Interviewer: What is the target, and where does the binder sit?

Designer: It is a Roadblock/LAMTOR2 domain-containing protein from Thermoleophilia. The binder, a nanobody, covers a helical face and a neighbouring strand. All structures and outcomes here come from computation, not experiment.

Interviewer: The target sequence is: MRPPASTPALALRDLSELTTDVRAAIVLGTDGSLLAAEPERGDLGERLRELTLAVLEGADAAGGEPPTEVEIATQAGAVYVVRGKGSALALVAGRFTLSSLMRYDLRRMLADLGEGSG

The starting nanobody, numbered sequentially like the target, is: QVQLVESGGGLVQPGGSLRLSCAASGFDLDIFLMAWFRQAPGKEREGVSWLNIATGSTTYVDSVKDRFTISRHNANNTVYLQMNMLKPEDTAIYYCAAFVSRGSPRLLKLKAYWGQGTQVTVSS

Folding the sequences together gives this model.
């Protein structure tokens, strides 16, 4: 199968080719469903989805303006989440990733995926 | 100083129960989420359950749904993990985690803090 360049799976593969320190990445739809994961095999994508949804649910429940970007510093590196009008991208990266560039790249990728459709 | 201390681990037979406790101290900061993670021998650390501190909302990974319950005691900063119907594949070091907010409204910055872990062994 040859998916279009803007599909979730192709977007994640393009991201991993641009950045060597990405350990996992996902695309979530408007209902929180896992649209794509890198790596595709195993349950790492689903684990990242559950963390991402827990964080976003908490952010939405806290009141005030919901955030569009989340950064979680960990001992091994960081988790980055960028959220559009209903979809989200999340990835796990190592300690040496520049956080502002990573969030910028994720926002660009989210826009390329046709954010207007949700 | 921020500190998380787990307790309640031990050896239990399949089908048995354990309750883990996590005592949090030194947190004058806004705790966003409390969570339990586990790490089995030879595997990566994985999330198990999450508790939103503000709302009480809980989330579980599929493999533990209906068997594990995360909760918080109203009178103190202690989070629990009640583990029922334990299976050999639940054998792991269980870590308590706190995700502490440090960000502004548009960018939510969290920092994860970890306890030392408590061993749970499910063996016949």
């Amino acid at each position: 199968m040859r998916p279009p360049a803007s599909t979730p799976a192709l977007a994640l593969r393009d991201l991993s080719e641009l950045t060597t320190d990405v350990r996992a990445a996902i695309v979530l739809g408007t209902d929180g469903s896992l649209l794509a994961a890198e790596p595709e095999r195993g349950d790492l994508g689903e684990r990242l989805r559950e963390l991402t949804l827990a964080v976003l649910e908490g952010a939405d429940a806290a009141g005030g303006e919901p955030p569009t970007e989340v950064e979680i510093a960990t001992q091994a590196g960081a988790v980055y989440v960028v959220r559009g009008k209903g979809s989200a991208l999340a990835l796990v990266a190592g300690r040496f990733t520049l956080s502002s560039l990573m969030r910028y790249d994720l926002r660009r990728m989210l826009a390329d995926l046709g954010e207007g459709s949700g | 100083q921020v500190q998380l201390v787990e307790s309640g681990g031990g050896l239990v037979q399949p089908g048995g129960s354990l309750r883990l406790s996590c005592a949090a101290s030194g947190f004058d900061l806004d705790i966003f989420l409390m969570a339990w993670f586990r790490q089995a021998p030879g595997k990566e650390r994985e999330g198990v359950s999450w508790l939103n501190i503000a709302t009480g909302s809980t989330t579980y990974v599929d493999s533990v749904k209906d068997r594990f319950t995360i909760s918080r005691h109203n009178a103190n900063n202690t989070v629990y993990l009640q583990m029922n119907m334990l299976k050999p594949e639940d054998t792991a070091i269980y870590y308590c985690a706190a995700f502490v907010s440090r960000g502004s409204p548009r960018l939510l910055k969290l920092k994860a803090y970890w306890g030392q872990g408590t061993q749970v062994t499910v063996s016949s």

True or false: with A to K at position 54, L to F at 107 and K to R at 109, the nanobody no longer binds as well.

Designer: False; predicted binding improves, making this the current lead. In CDR3, F107 keeps target E69 and R103 and trades V70 for E71, while R109 only grazes E71, as lysine did. In CDR2, K54 newly brushes target A62. No single mutation can take the credit.

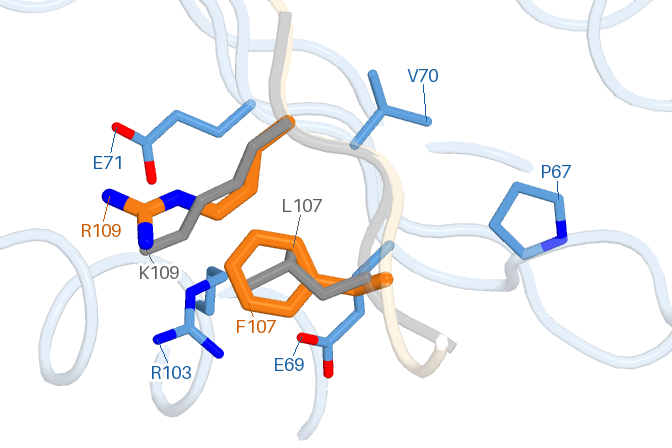
L to F at 107 and K to R at 109, old side chains gray and new orange, with target E69, E71 and R103 in blue. Dashes in these pictures mark polar contacts in a single prediction; the text follows the consensus of the predictions, so the two can differ.

Interviewer: So if I introduce F to I at position 32, F to L at 107 and L to P at 108, does binding go down?

Designer: Yes, predicted binding drops sharply, and no reliable pose emerges. Binder L108 paired its backbone with target E69 and E71. Proline lacks an amide hydrogen and may break that pairing, though the other mutations could contribute.

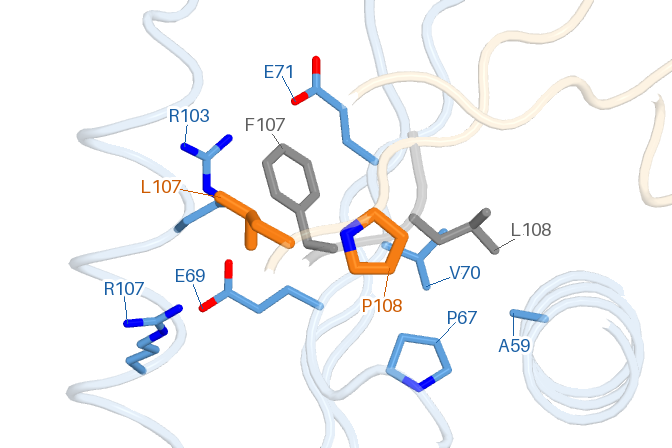
L to P at 108 and F to L at 107, beside target E69, V70 and E71.

Interviewer: Does A to L at position 112 render the binder less effective?

Designer: No, it is predicted to be far more effective, and becomes the current lead. This CDR3 residue keeps its backbone hydrogen bond to target A73 and now rests against T74, probably burying more surface beside the paired strands.

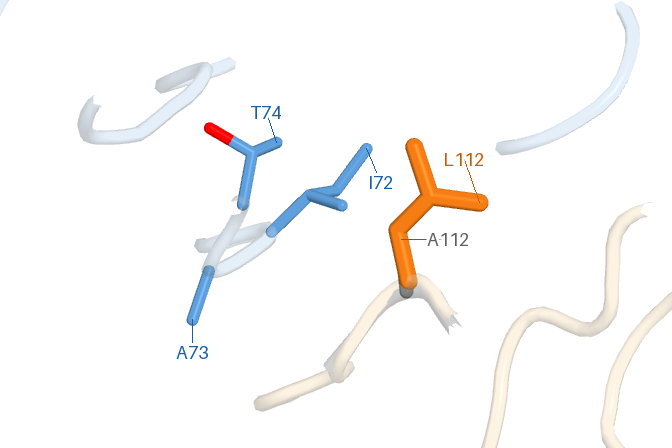
A to L at 112, beside target I72, A73 and T74.

Interviewer: True or false: L to M at position 108, R to E at 109 and L to S at 112 weaken binding.

Designer: True, greatly, in the prediction. Binder M108 adds target A59, but S112 gives up T74, and E109 puts negative charge near target E71. Lost packing and repulsion are both plausible causes.

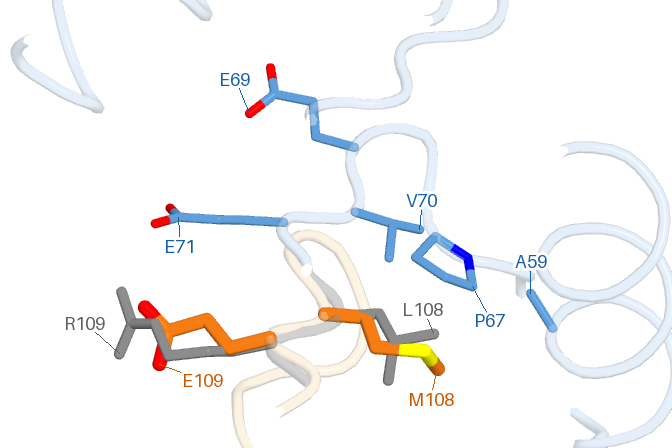
L to M at 108 and R to E at 109, beside target A59, P67 and E71.

Interviewer: If I introduce L to F at position 33, F to L at 99 and F to L at 107, does binding fall?

Designer: Yes, computed binding falls. Binder F33 adds target V55, and L107 trades E71 for V70. Binder F99 lay against target L51 and I72, whereas leucine merely skims V55 and I72, perhaps underfilling that hydrophobic patch.

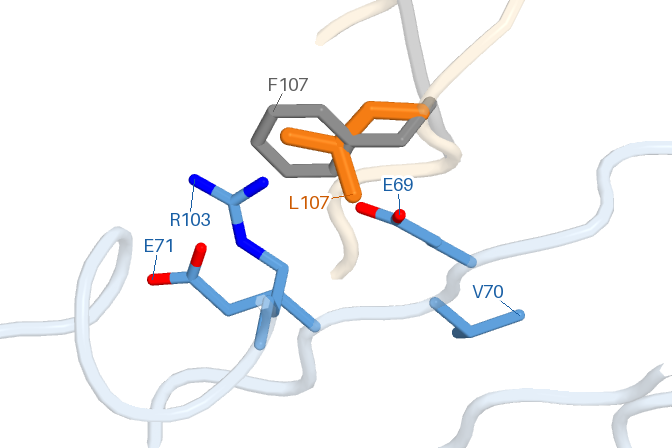
F to L at 107, beside target E69, V70, E71 and R103.

Interviewer: Do L to P at position 33, F to Y at 107 and K to R at 111 make it less effective?

Designer: Yes, far less, as modelled. Binder Y107 gains hydrogen bonds to target E71 and R103, but P33 loosens contact with target A54, and R111 with A73. Proline may also strain CDR1.

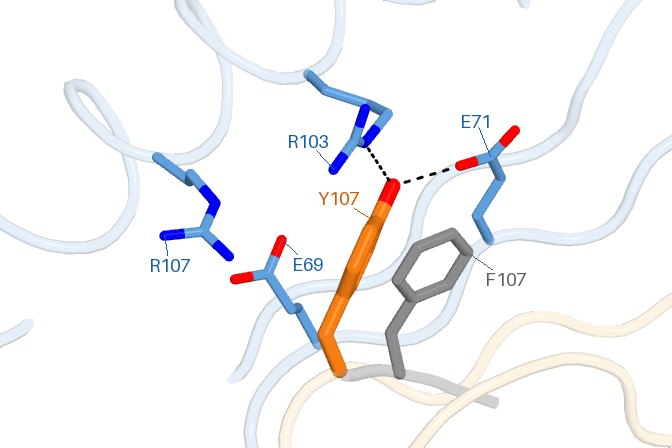
F to Y at 107, beside target E69, E71 and R103.

Interviewer: True or false: with N to H at position 52, S to D at 57 and L to Q at 110, it binds less well than the current lead.

Designer: True; predicted binding is far worse, with no dependable pose. Binder N52 made only glancing contacts, but S57 hydrogen-bonded to target E57, which aspartate might repel. Binder L110 covered target I72, a likely poor partner for polar glutamine.

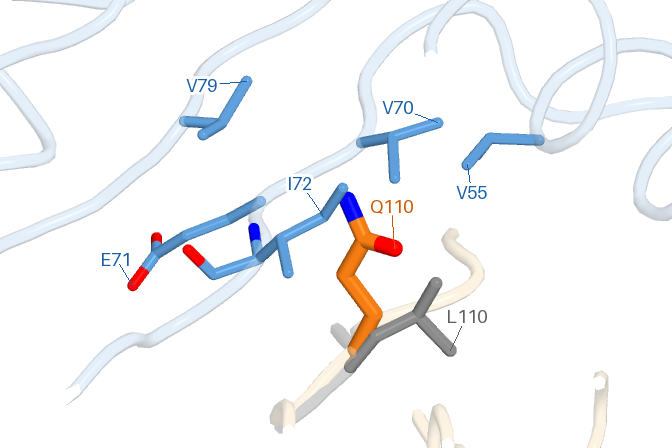
L to Q at 110, overlaid on the earlier pose, beside target V55, V70 and I72.

Interviewer: So if I introduce K to Q at position 111, does binding go down?

Designer: No, it is expected to hold about steady. Glutamine keeps the contact with target A73 and adds a hydrogen bond to its backbone, without evident benefit. The current lead keeps lysine.

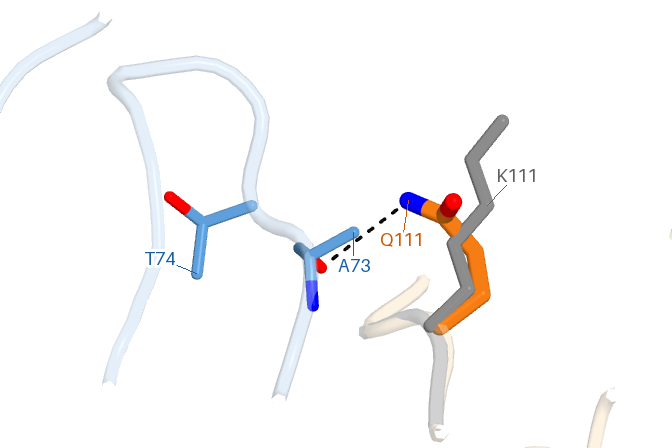
K to Q at 111, beside target A73 and T74.

Interviewer: Do T to I at position 59, L to A at 108 and L to I at 112 render it less effective?

Designer: Yes, far less, by prediction. Binder I59 meets target A54 instead of brushing E57, and A108 keeps its partners with less bulk. Binder I112 moves to target I72, losing T74 and the A73 backbone bond, which may fray the strand pairing.

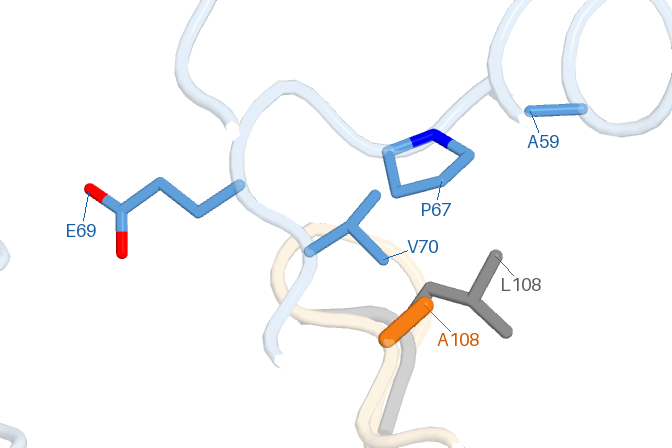
L to A at 108, beside target P67, E69 and V70.

Interviewer: True or false: with F to L at position 32, it no longer binds as well.

Designer: True, modelled binding is weaker. This CDR1 residue retains target G58 and A59 but loses V55, and binder L112 loses target T74. The broad ring seems to span the helix better.

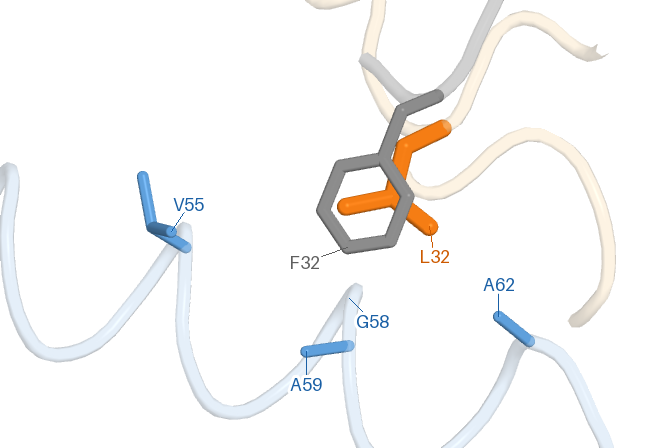
F to L at 32, beside target V55, G58 and A59.

Interviewer: With F to L at position 107 and L to I at both 108 and 110, does binding drop?

Designer: Yes, steeply, in the prediction. Binder L107 loses target E71, and V70 passes from binder residue 108 to 110. Both isoleucines keep their backbone bonds, but branching near the backbone may disturb neighbours: binder F99 loses target I72, and L112 loses T74.

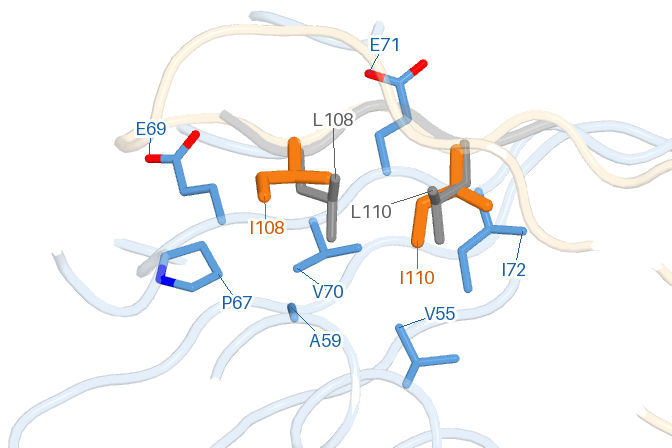
L to I at 108 and 110, beside target P67, V70 and I72.

Interviewer: Do L to I at position 33, N to R at 52 and T to N at 59 make it less effective?

Designer: Yes, computed binding declines. Binder I33 swaps target A54 for V55, R52 leans on E57 and G58, and N59 still just brushes E57. Binder S57 loses its hydrogen bond to target E57, possibly through crowding by arginine.

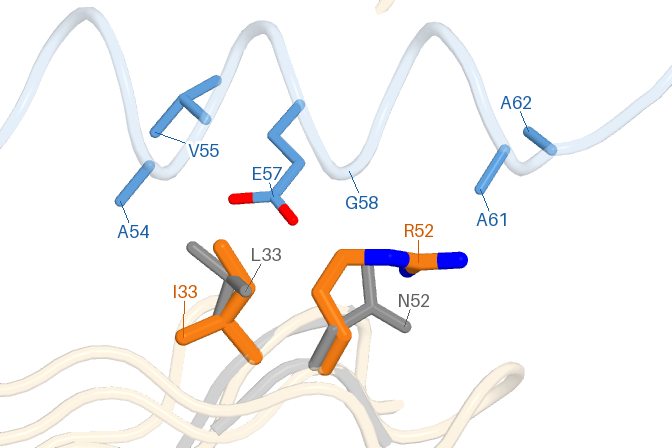
N to R at 52 and L to I at 33, beside target A54, V55, E57 and G58.

Interviewer: True or false: L to Y at position 33 weakens binding.

Designer: True, predicted binding is much weaker. Leucine simply rested on target A54; tyrosine lies against V55 and G58 and hydrogen-bonds to the helix backbone, while binder S57 loses target E57. The contacts hardly explain so large a loss, though burying a hydroxyl may be costly.

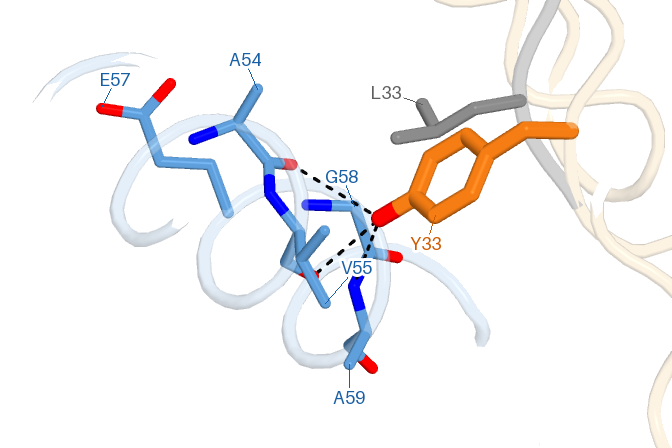
L to Y at 33, beside target A54, V55, G58 and A59.

Interviewer: If I introduce L to F at position 33, S to G at 57 and R to N at 109, does binding go down?

Designer: Yes, modelled binding plunges, and the pose shifts. Binder F33 leaves target A54 for A59 and A62, while G57 and N109 have no lasting contacts. Extra bulk and a lost hydrogen bond may together displace the nanobody.

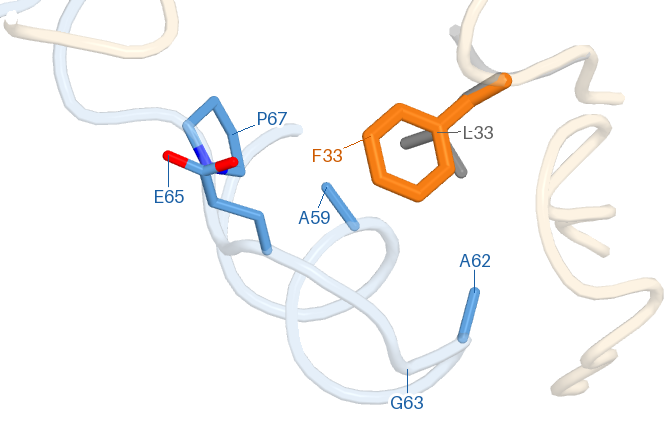
L to F at 33, with the old binder overlaid on the new pose, beside target A59 and A62.

Interviewer: Does L to N at position 110 render it less effective?

Designer: Yes, far less in the prediction, which finds no convincing pose. Leucine covered target I72 while its backbone paired with E71 and A73. This lone mutation suggests that the pairing needs hydrophobic support.

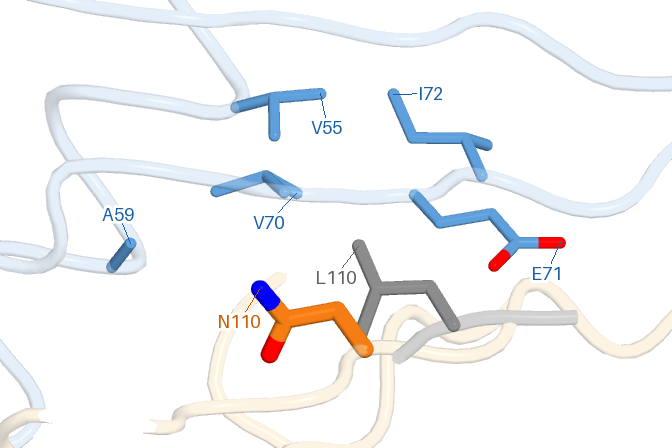
L to N at 110, beside target V55, V70 and I72.

Interviewer: True or false: with F to H at position 32, it binds less well.

Designer: True, it is expected to bind less well. Like leucine, histidine keeps target G58 and A59 but loses V55, so a smaller, more polar ring apparently cannot replace phenylalanine.

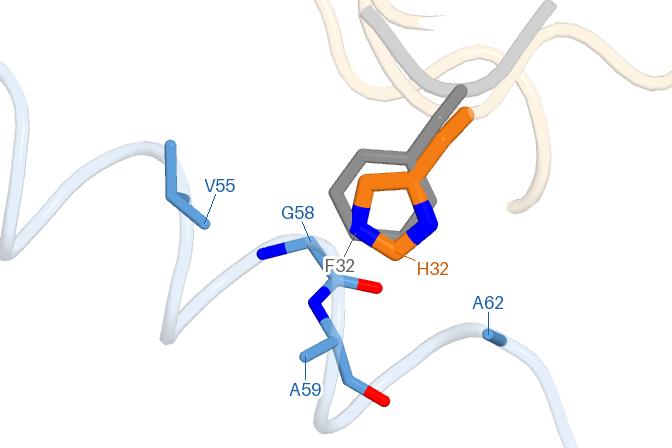
F to H at 32, beside target V55, G58 and A59.

Interviewer: So if I introduce N to Q at position 52, R to Q at 109 and K to T at 111, does binding go down?

Designer: No, predicted binding goes up, and this becomes the current lead. Binder N52 only grazed target G58 and A61; the longer glutamine hydrogen-bonds to the backbone of A54 and G58 and lies against E57. Binder Q109 still skims target E71, and T111 has less contact with A73. Glutamine's reach at 52 is a plausible cause, but is not isolated.

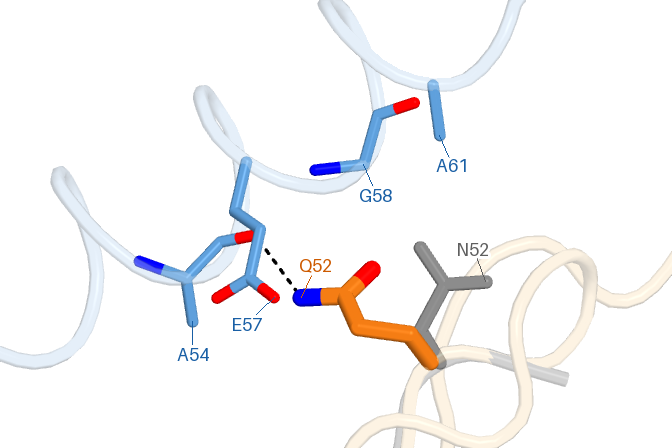
N to Q at 52, beside target A54, E57 and G58.

Interviewer: Which design is best overall?

Designer: That one, predicted to bind far better than the start. It carries Q52, K54, F107, Q109, T111 and L112: QVQLVESGGGLVQPGGSLRLSCAASGFDLDIFLMAWFRQAPGKEREGVSWLQIKTGSTTYVDSVKDRFTISRHNANNTVYLQMNMLKPEDTAIYYCAAFVSRGSPRFLQLTLYWGQGTQVTVSS

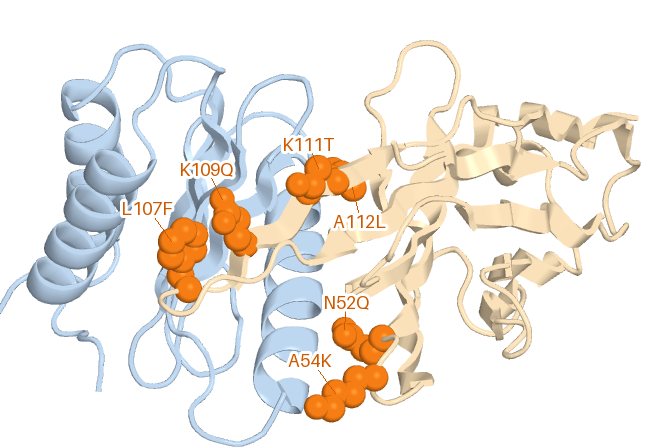
The final complex, target pale blue and binder pale orange, with mutated side chains as orange spheres.

Interviewer: What does this target want from a binder?

Designer: The predictions favor a CDR3 that pairs its backbone with target E69, E71 and A73, with leucines at binder positions 108, 110 and 112 covering target V70, I72 and T74. On the helix, they favor phenylalanine at binder position 32 and leucine at 33. Aromatic F99 and F107 and hydrogen-bonding Q52 and S57 also carry the binder's interface, though their support, like that for L108, comes from combined mutations. Position 111 tolerates glutamine.

They disfavor a polar residue at binder position 110, tyrosine at 33 and smaller side chains at 32. Less certainly, they argue against proline or isoleucine in the pairing strand, and acidic residues facing target E57 or E71.